Redesigning a minibinder against the corrinoid protein MtbC1

The target was the methanogenic corrinoid protein MtbC1 from Eubacteriales: MNEALIKAITDLNEDKVKKMVKEELKKGVTPEEILAVFQRGMDNVGNLYEESEYFIADLIMAGIIFREILDLEEMKFDKSIIQKNSIGDIVLGTVKGDLHDIGKDIFADIATSAGFVIHDLGVDVDPVNFVQKIRETNAKIVGMSGVLSLAISSMKETVDAIEKAGLRNNVKIIAGGNLLNEDAYQYIGADAFANNATEGLKMCKKWMNKDR

The starting design was a 74-residue minibinder: LKGFSEEEKKELKEAVRPLVKKAIKIIIEATEEARKEASEGGDPEAIKEYIRFLNELIEYLIDVYYKVAEFLSQ

Co-folded model of the target and the binder:
Amino acid sequence: MNEALIKAITDLNEDKVKKMVKEELKKGVTPEEILAVFQRGMDNVGNLYEESEYFIADLIMAGIIFREILDLEEMKFDKSIIQKNSIGDIVLGTVKGDLHDIGKDIFADIATSAGFVIHDLGVDVDPVNFVQKIRETNAKIVGMSGVLSLAISSMKETVDAIEKAGLRNNVKIIAGGNLLNEDAYQYIGADAFANNATEGLKMCKKWMNKDR
Amino acid sequence: LKGFSEEEKKELKEAVRPLVKKAIKIIIEATEEARKEASEGGDPEAIKEYIRFLNELIEYLIDVYYKVAEFLSQ
């Protein structure tokens, strides 16, 4: 295993990581082997965050670097391998009637750094699109984002659509947004709410760790 | 809040969104620069506290953006 690449990933040295990955691929190292090295580096980043040596900006950068590596032309491979090695899949979107993406995008980045595969539906997402993506991916987690007060009713419509599709018991549903409180998430019918991206990540990790 | 037309609300939201994104990007870059300074012999505890403070601002900036969006939805 390439210790120098693991260190470059752990240090979040974007340029060095990209250069080294390209060099390793030219030497015949497979994308699968590169992903295994990334997992070790991302584990190190996660440990540094838990030790309060790294912070949210570091998790965001880790997610950005990983996504950049996956987008390299030299990294063409069967993407199902990423899902096979992930800690879990998340279907993520900002609910219908809402266009706010900043908090959702930060969550997507830090969850990626933690080893989740994010299926991001974007913003203004119709409930049927959540249902369709759950079926396509067999994701165990659904993340709904919303900021506006009308997002509460749209989140409920999304949960209701998942239930009507017979998928409610297959997934854990987390709602995120500045307006959410205990009463709102009970009305929505979600399994949890998160006030910020790092709390959201903590809950998602808890759900997947208890699935033994 | 009857003081803003729908067009004025849209303009304000569109002005704030890129500023918040830019501020977050600046904080990420500042975190990287501060880590370089710590590795080059700076006071590591002081630099770590500076980084921690910068990173707390990310959550604050998100909250400000959400509060503006909520205000404009009324």

All structures, and every verdict on how a change affected binding, were computed rather than measured.

Round 1 tried R52M/I62F, and predicted binding was reduced. The binder's Met52 lay against target Phe55, as arginine had, while Phe62 reached beyond target Ile106 to Ile102 and Gly103. The broader contact brought no net benefit, and nothing in these contacts explains the loss.

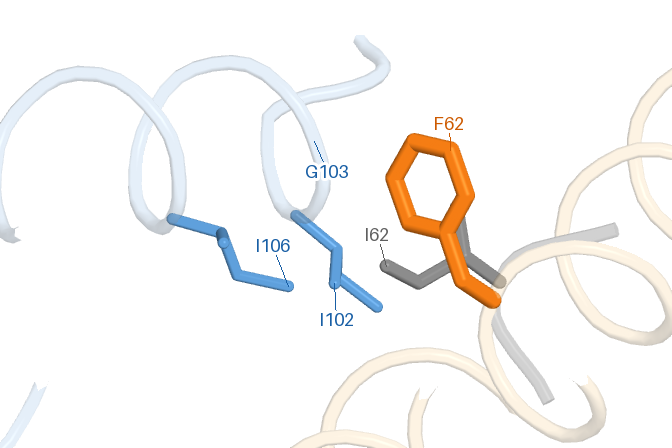
I62F is shown with target Ile102, Gly103 and Ile106, the old side chain in gray, the new in orange and target residues in blue. These views use one predicted model apiece and draw its polar contacts as dashes; some don't hold up in repeat predictions, and the text doesn't count them.

In round 2, R35E/I62T/D63E weakened predicted binding, and the variant could not be placed reliably. The incumbent's Arg35 had formed a salt bridge with target Asp58, leaned on Tyr54 and hydrogen-bonded to the Glu53 backbone. A glutamate would probably be repelled there, while threonine at 62 would offer target Ile106 less nonpolar surface.

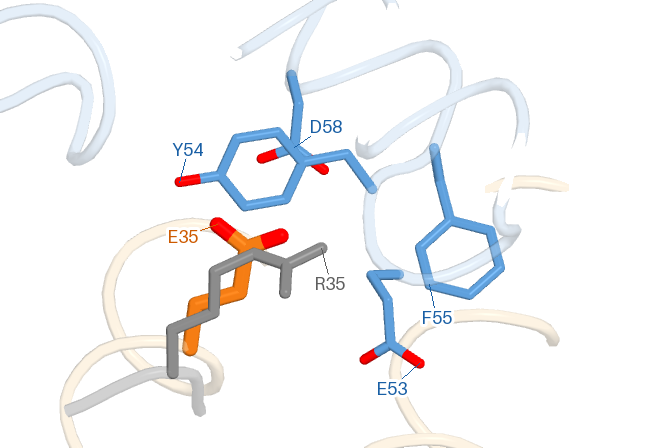
R35E is shown with target Glu53, Tyr54, Phe55 and Asp58.

K48L/Y65A/A69I, in round 3, was less likely to bind, by the model. Its placement was uncertain, so only the old contacts offer clues. Leucine could not replace the salt bridge from binder Lys48 to target Glu53, and alanine at 65 removed the ring that had covered target His100 and Ile102.

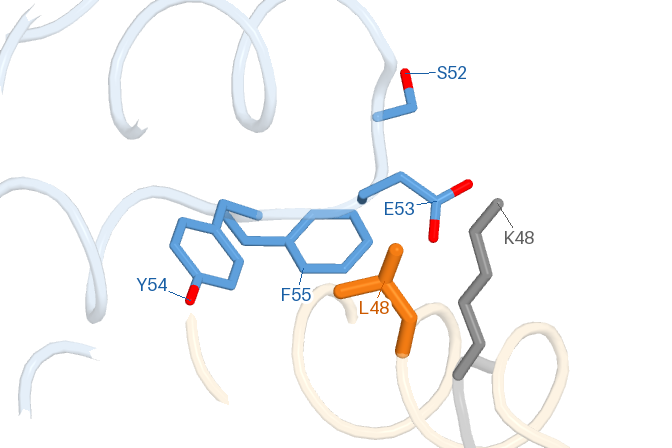
K48L is overlaid on the earlier design's pose, beside target Ser52, Glu53, Tyr54 and Phe55.

Round 4 introduced R35K/R52S/N55R, and predicted binding was much weaker, with no dependable bound arrangement. The binder's Asn55 had hydrogen-bonded to the backbone of target Ile56 and Ala57. Such bonds demand precise spacing, which a long arginine would probably upset, although the other changes may have contributed.

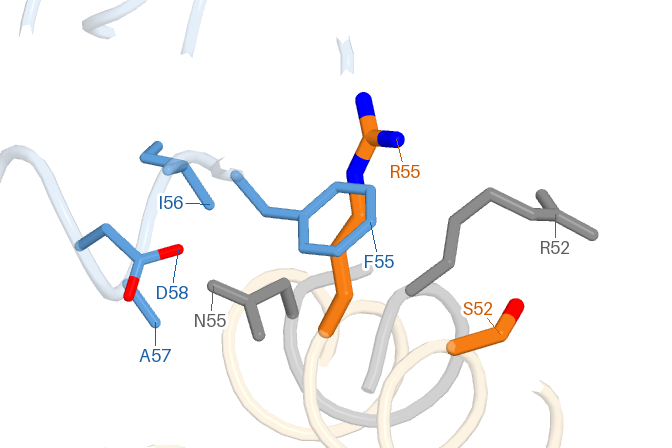
N55R and R52S appear with target Phe55, Ile56, Ala57 and Asp58.

With R52Q/N55I/E59R in round 5, the modelled interface deteriorated badly. No trustworthy pose emerged. Binder Glu59 had only grazed the target, so suspicion falls more on position 55: isoleucine is about the size of asparagine, but its side chain cannot hydrogen-bond to the target backbone.

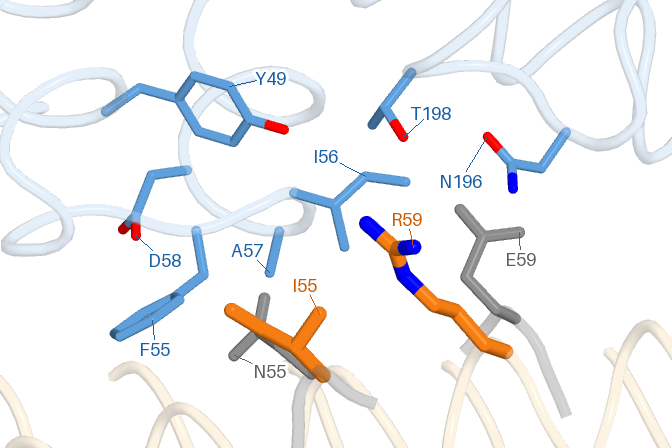
N55I and E59R are superimposed on the earlier pose, near target Phe55, Ile56, Ala57, Asn196 and Thr198.

Round 6, R35M/A69P, was expected to reduce affinity greatly, and again the binder's position was unresolved. Methionine lacked the charge to pair with target Asp58, and proline may have distorted the binder's second helix where Ala69 had met target His100.

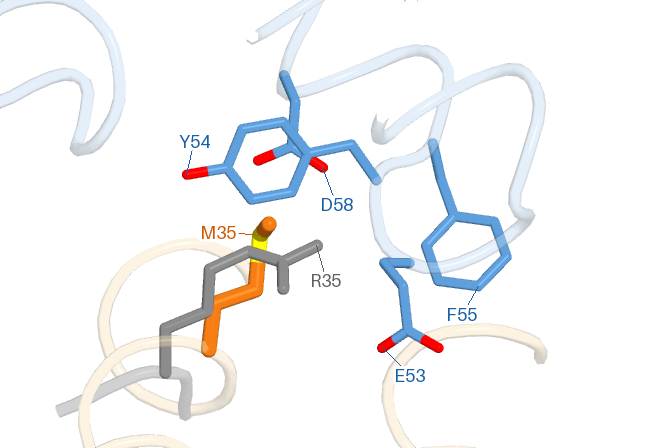
R35M is laid onto the earlier pose, with target Glu53, Tyr54, Phe55 and Asp58.

Round 7 made R17Q/S39R, and predicted binding improved, giving a new incumbent. Binder Gln17 traded a salt bridge with target Asp101 for a hydrogen bond and added contact with Ile102. Where Ser39 had found no steady partner, Arg39 reached target Asp11 and hydrogen-bonded to its backbone. Binder Arg35 also settled against target Asp58. Extending the first helix's footprint plausibly helped, but neither change was tested alone.

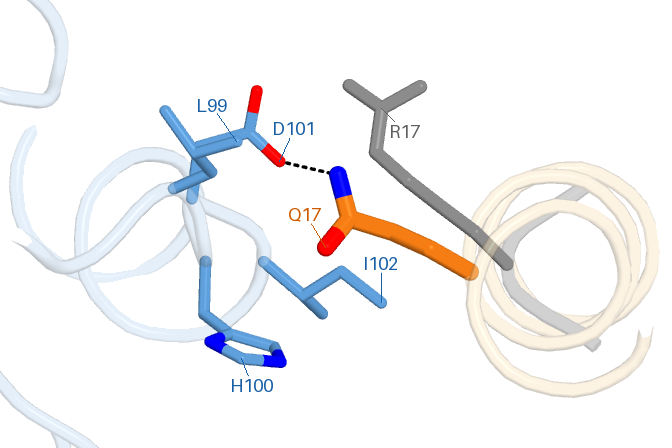
R17Q is shown with target Leu99, His100, Asp101 and Ile102.

R52I/A69I/S73D followed in round 8; predicted binding was stronger, and all three were kept. Binder Ile52 retained contact with target Phe55, and Ile69 met Val147 where alanine had met His100. Ser73 had merely brushed target Leu148, whereas Asp73 rested against it and hydrogen-bonded to both backbone and side chain of Ser149, donors well suited to a carboxylate. These gains apparently outweighed losses elsewhere, including hydrogen bonds from binder Gln17 to target Asp101 and from binder Glu70 to target Ser149.

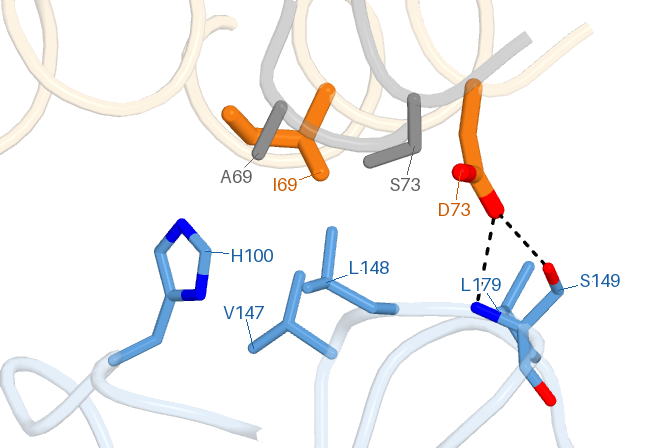
A69I and S73D appear with target His100, Val147, Leu148, Ser149 and Leu179.

In round 9, Q17M/I51A/E70D sharply reduced predicted binding. Binder Met17 kept contact with target His100 but lost Ile102, Ala51 still touched target Phe55, and Asp70 lay against target Leu179. Alanine presumably covered less of the phenyl ring, but these modest differences do not fully explain so large a drop.

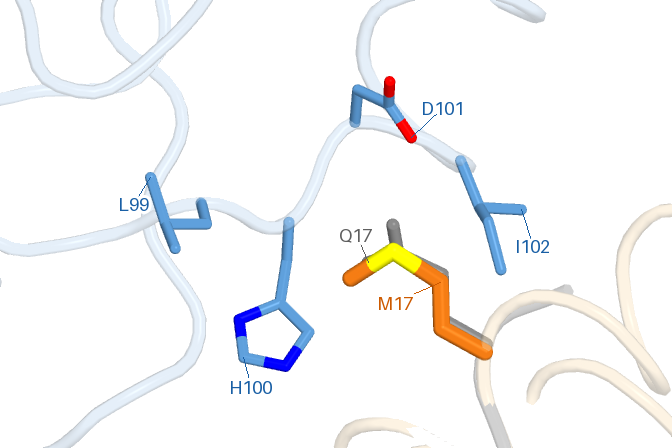
Q17M is shown beside target Leu99, His100, Asp101 and Ile102.

Round 10 tested A15V/Q17R/E59M, which was expected to reduce affinity. Binder Arg17 recovered its salt bridge with target Asp101, Met59 reached target Asn196, and Val15 made no lasting contact. However, hydrogen bonds from binder Tyr65 to target His100 and from Asp73 to target Ser149 disappeared, suggesting that local gains were paid for elsewhere.

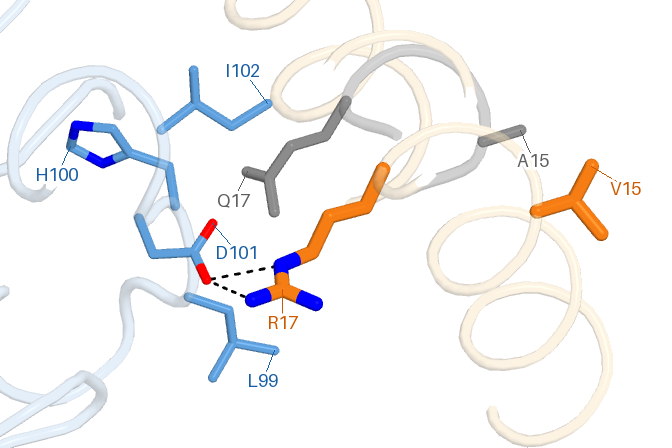
Q17R and A15V are shown with target Leu99, His100, Asp101 and Ile102.

The changes in round 11 were V20L/I28L/R39K, and the modelled interface deteriorated. Both leucines kept their predecessors' target partners: Ile102 for position 20, and Ala57, Ile60 and Met61 for 28. Binder Lys39 formed a salt bridge with target Asp11 but sat near target Lys7. That repulsion, or a poorer fit of the leucines, may have been responsible.

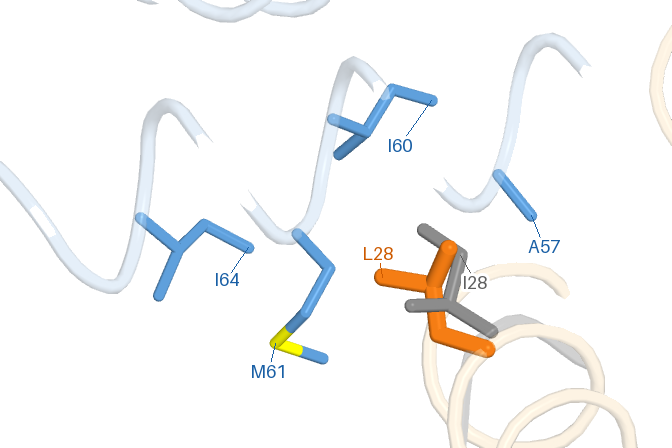
I28L appears among target Ala57, Ile60, Met61 and Ile64.

K48M/I52R/I58K, in round 12, was far less likely to bind, by the model, and gave no convincing pose. Methionine at 48 removed the charge that paired with target Glu53. Lysine at 58 put a charge where isoleucine had met the nonpolar target residues Ile56 and Ala57, probably a costly place to bury one.

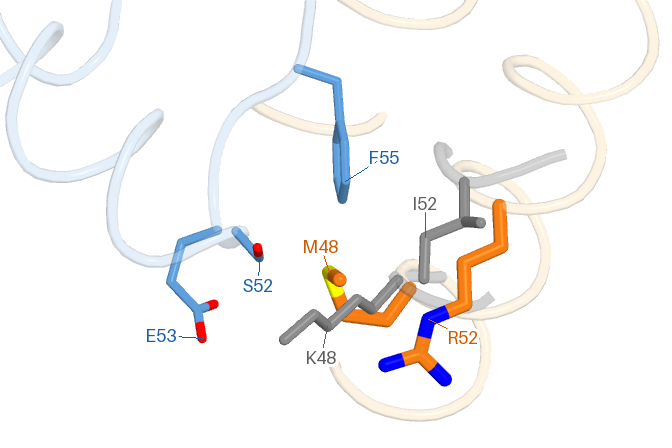
K48M and I52R are overlaid on the earlier pose, with target Ser52, Glu53 and Phe55.

Round 13 brought R35K/E59D/D73E, and predicted binding was weaker although every charge was preserved. Binder Lys35 kept the salt bridge to target Asp58 but lost the hydrogen bond to the Glu53 backbone. Glu73 still touched target Leu148 but no longer bonded to Ser149, and Asp59 lost a faint contact with target Ile56. Side-chain geometry seemed to matter beyond charge.

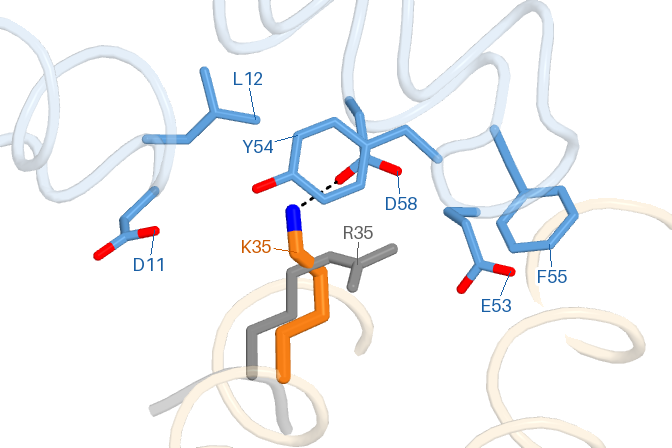
R35K is shown with target Asp11, Glu53, Tyr54 and Asp58.

For N55D/I62L/Y65W in round 14, predicted binding was greatly reduced. Binder Leu62 and Trp65 preserved the earlier contacts, but Asp55 hydrogen-bonded only to the backbone of target Ile56, losing Ala57. Aspartate lacks asparagine's donor group and adds a charge near an acidic patch, making it the likeliest culprit, though an unproven one.

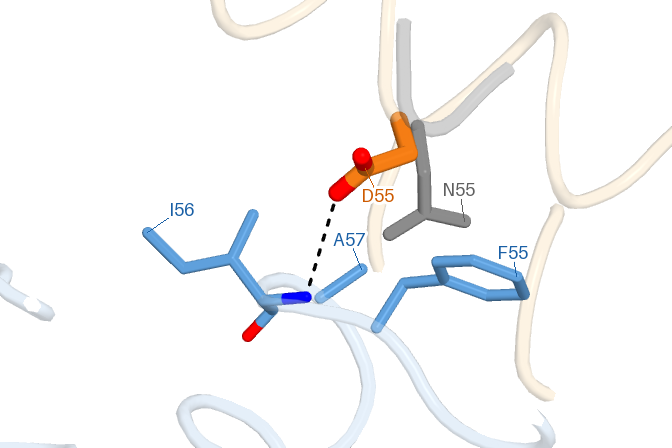
N55D appears beside target Phe55, Ile56 and Ala57.

Round 15 tried K13Q/E32K/I58L, which was expected to enhance affinity and became the incumbent. Binder Glu32 had sat close to target Glu14; Lys32 turned that repulsion into a salt bridge and also lay along target Met61. This is the most plausible source of the gain, since Gln13 stayed peripheral and Leu58 kept target Ala57 but lost Ile56. Other contacts shifted too: binder Arg39 gained target Asn13 and Glu70 gained Leu179, while binder Ile28 lost Ala57 and Met61.

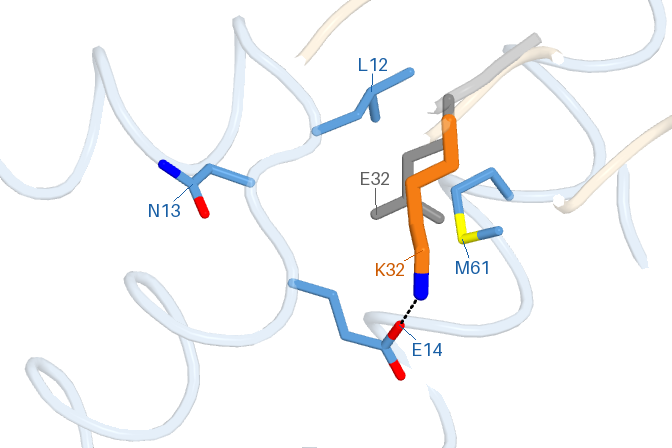
E32K is shown with target Leu12, Asn13, Glu14 and Met61.

In round 16, L1M/I52R reduced predicted binding. Binder residue 1 had no steady target contact in either form, and Arg52 touched target Phe55 as isoleucine had. The contacts reveal no clear loss, but compact, branched isoleucine may suit that ring better.

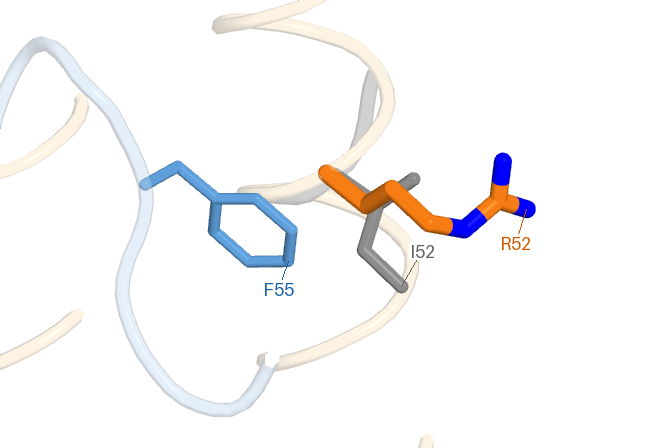
I52R is shown beside target Phe55.

The best design was therefore the round 15 incumbent, carrying K13Q/R17Q/E32K/S39R/R52I/I58L/A69I/S73D, with a confidently modelled interface and far stronger predicted binding than the start: LKGFSEEEKKELQEAVQPLVKKAIKIIIEATKEARKEAREGGDPEAIKEYIIFLNELLEYLIDVYYKVIEFLDQ

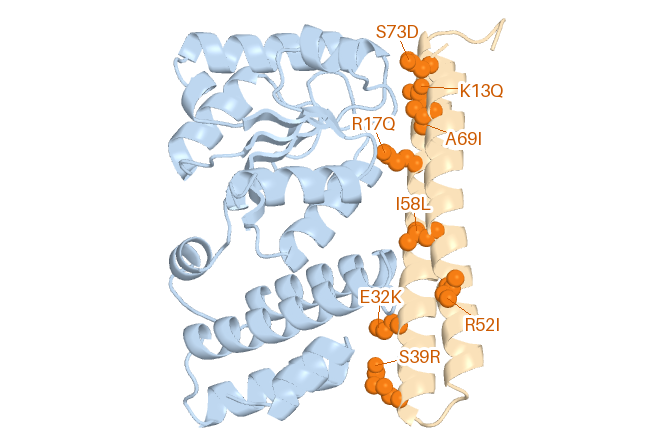
The whole final complex shows the target in pale blue and the binder in pale orange, with side chains that differ from the start as orange spheres.

The predictions favor a binder that combines nonpolar cover with precisely spaced hydrogen bonds, although changes always came in groups, so individual preferences remain inferences. The clearest are asparagine at 55 for the backbone of target Ile56 and Ala57, arginine at 35 for Asp58 and the Glu53 backbone, and aspartate at 73 for Ser149. Positive side chains suit the target's acidic residues: binder Lys21 faces Asp101, Lys32 faces Glu14, Arg39 faces Asp11 and Lys48 faces Glu53. At 17, however, the better designs carried glutamine.

Between these anchors, the models favor isoleucines at 51 and 52 over target Phe55, aliphatic residues at 20, 28, 58, 62 and 69, and tyrosines at 65 and 66 against target Ile102 and Val147. They argue against replacing binder Asn55 or Arg35 even conservatively, setting like charges together, putting a charge at 58, or introducing proline into the second helix.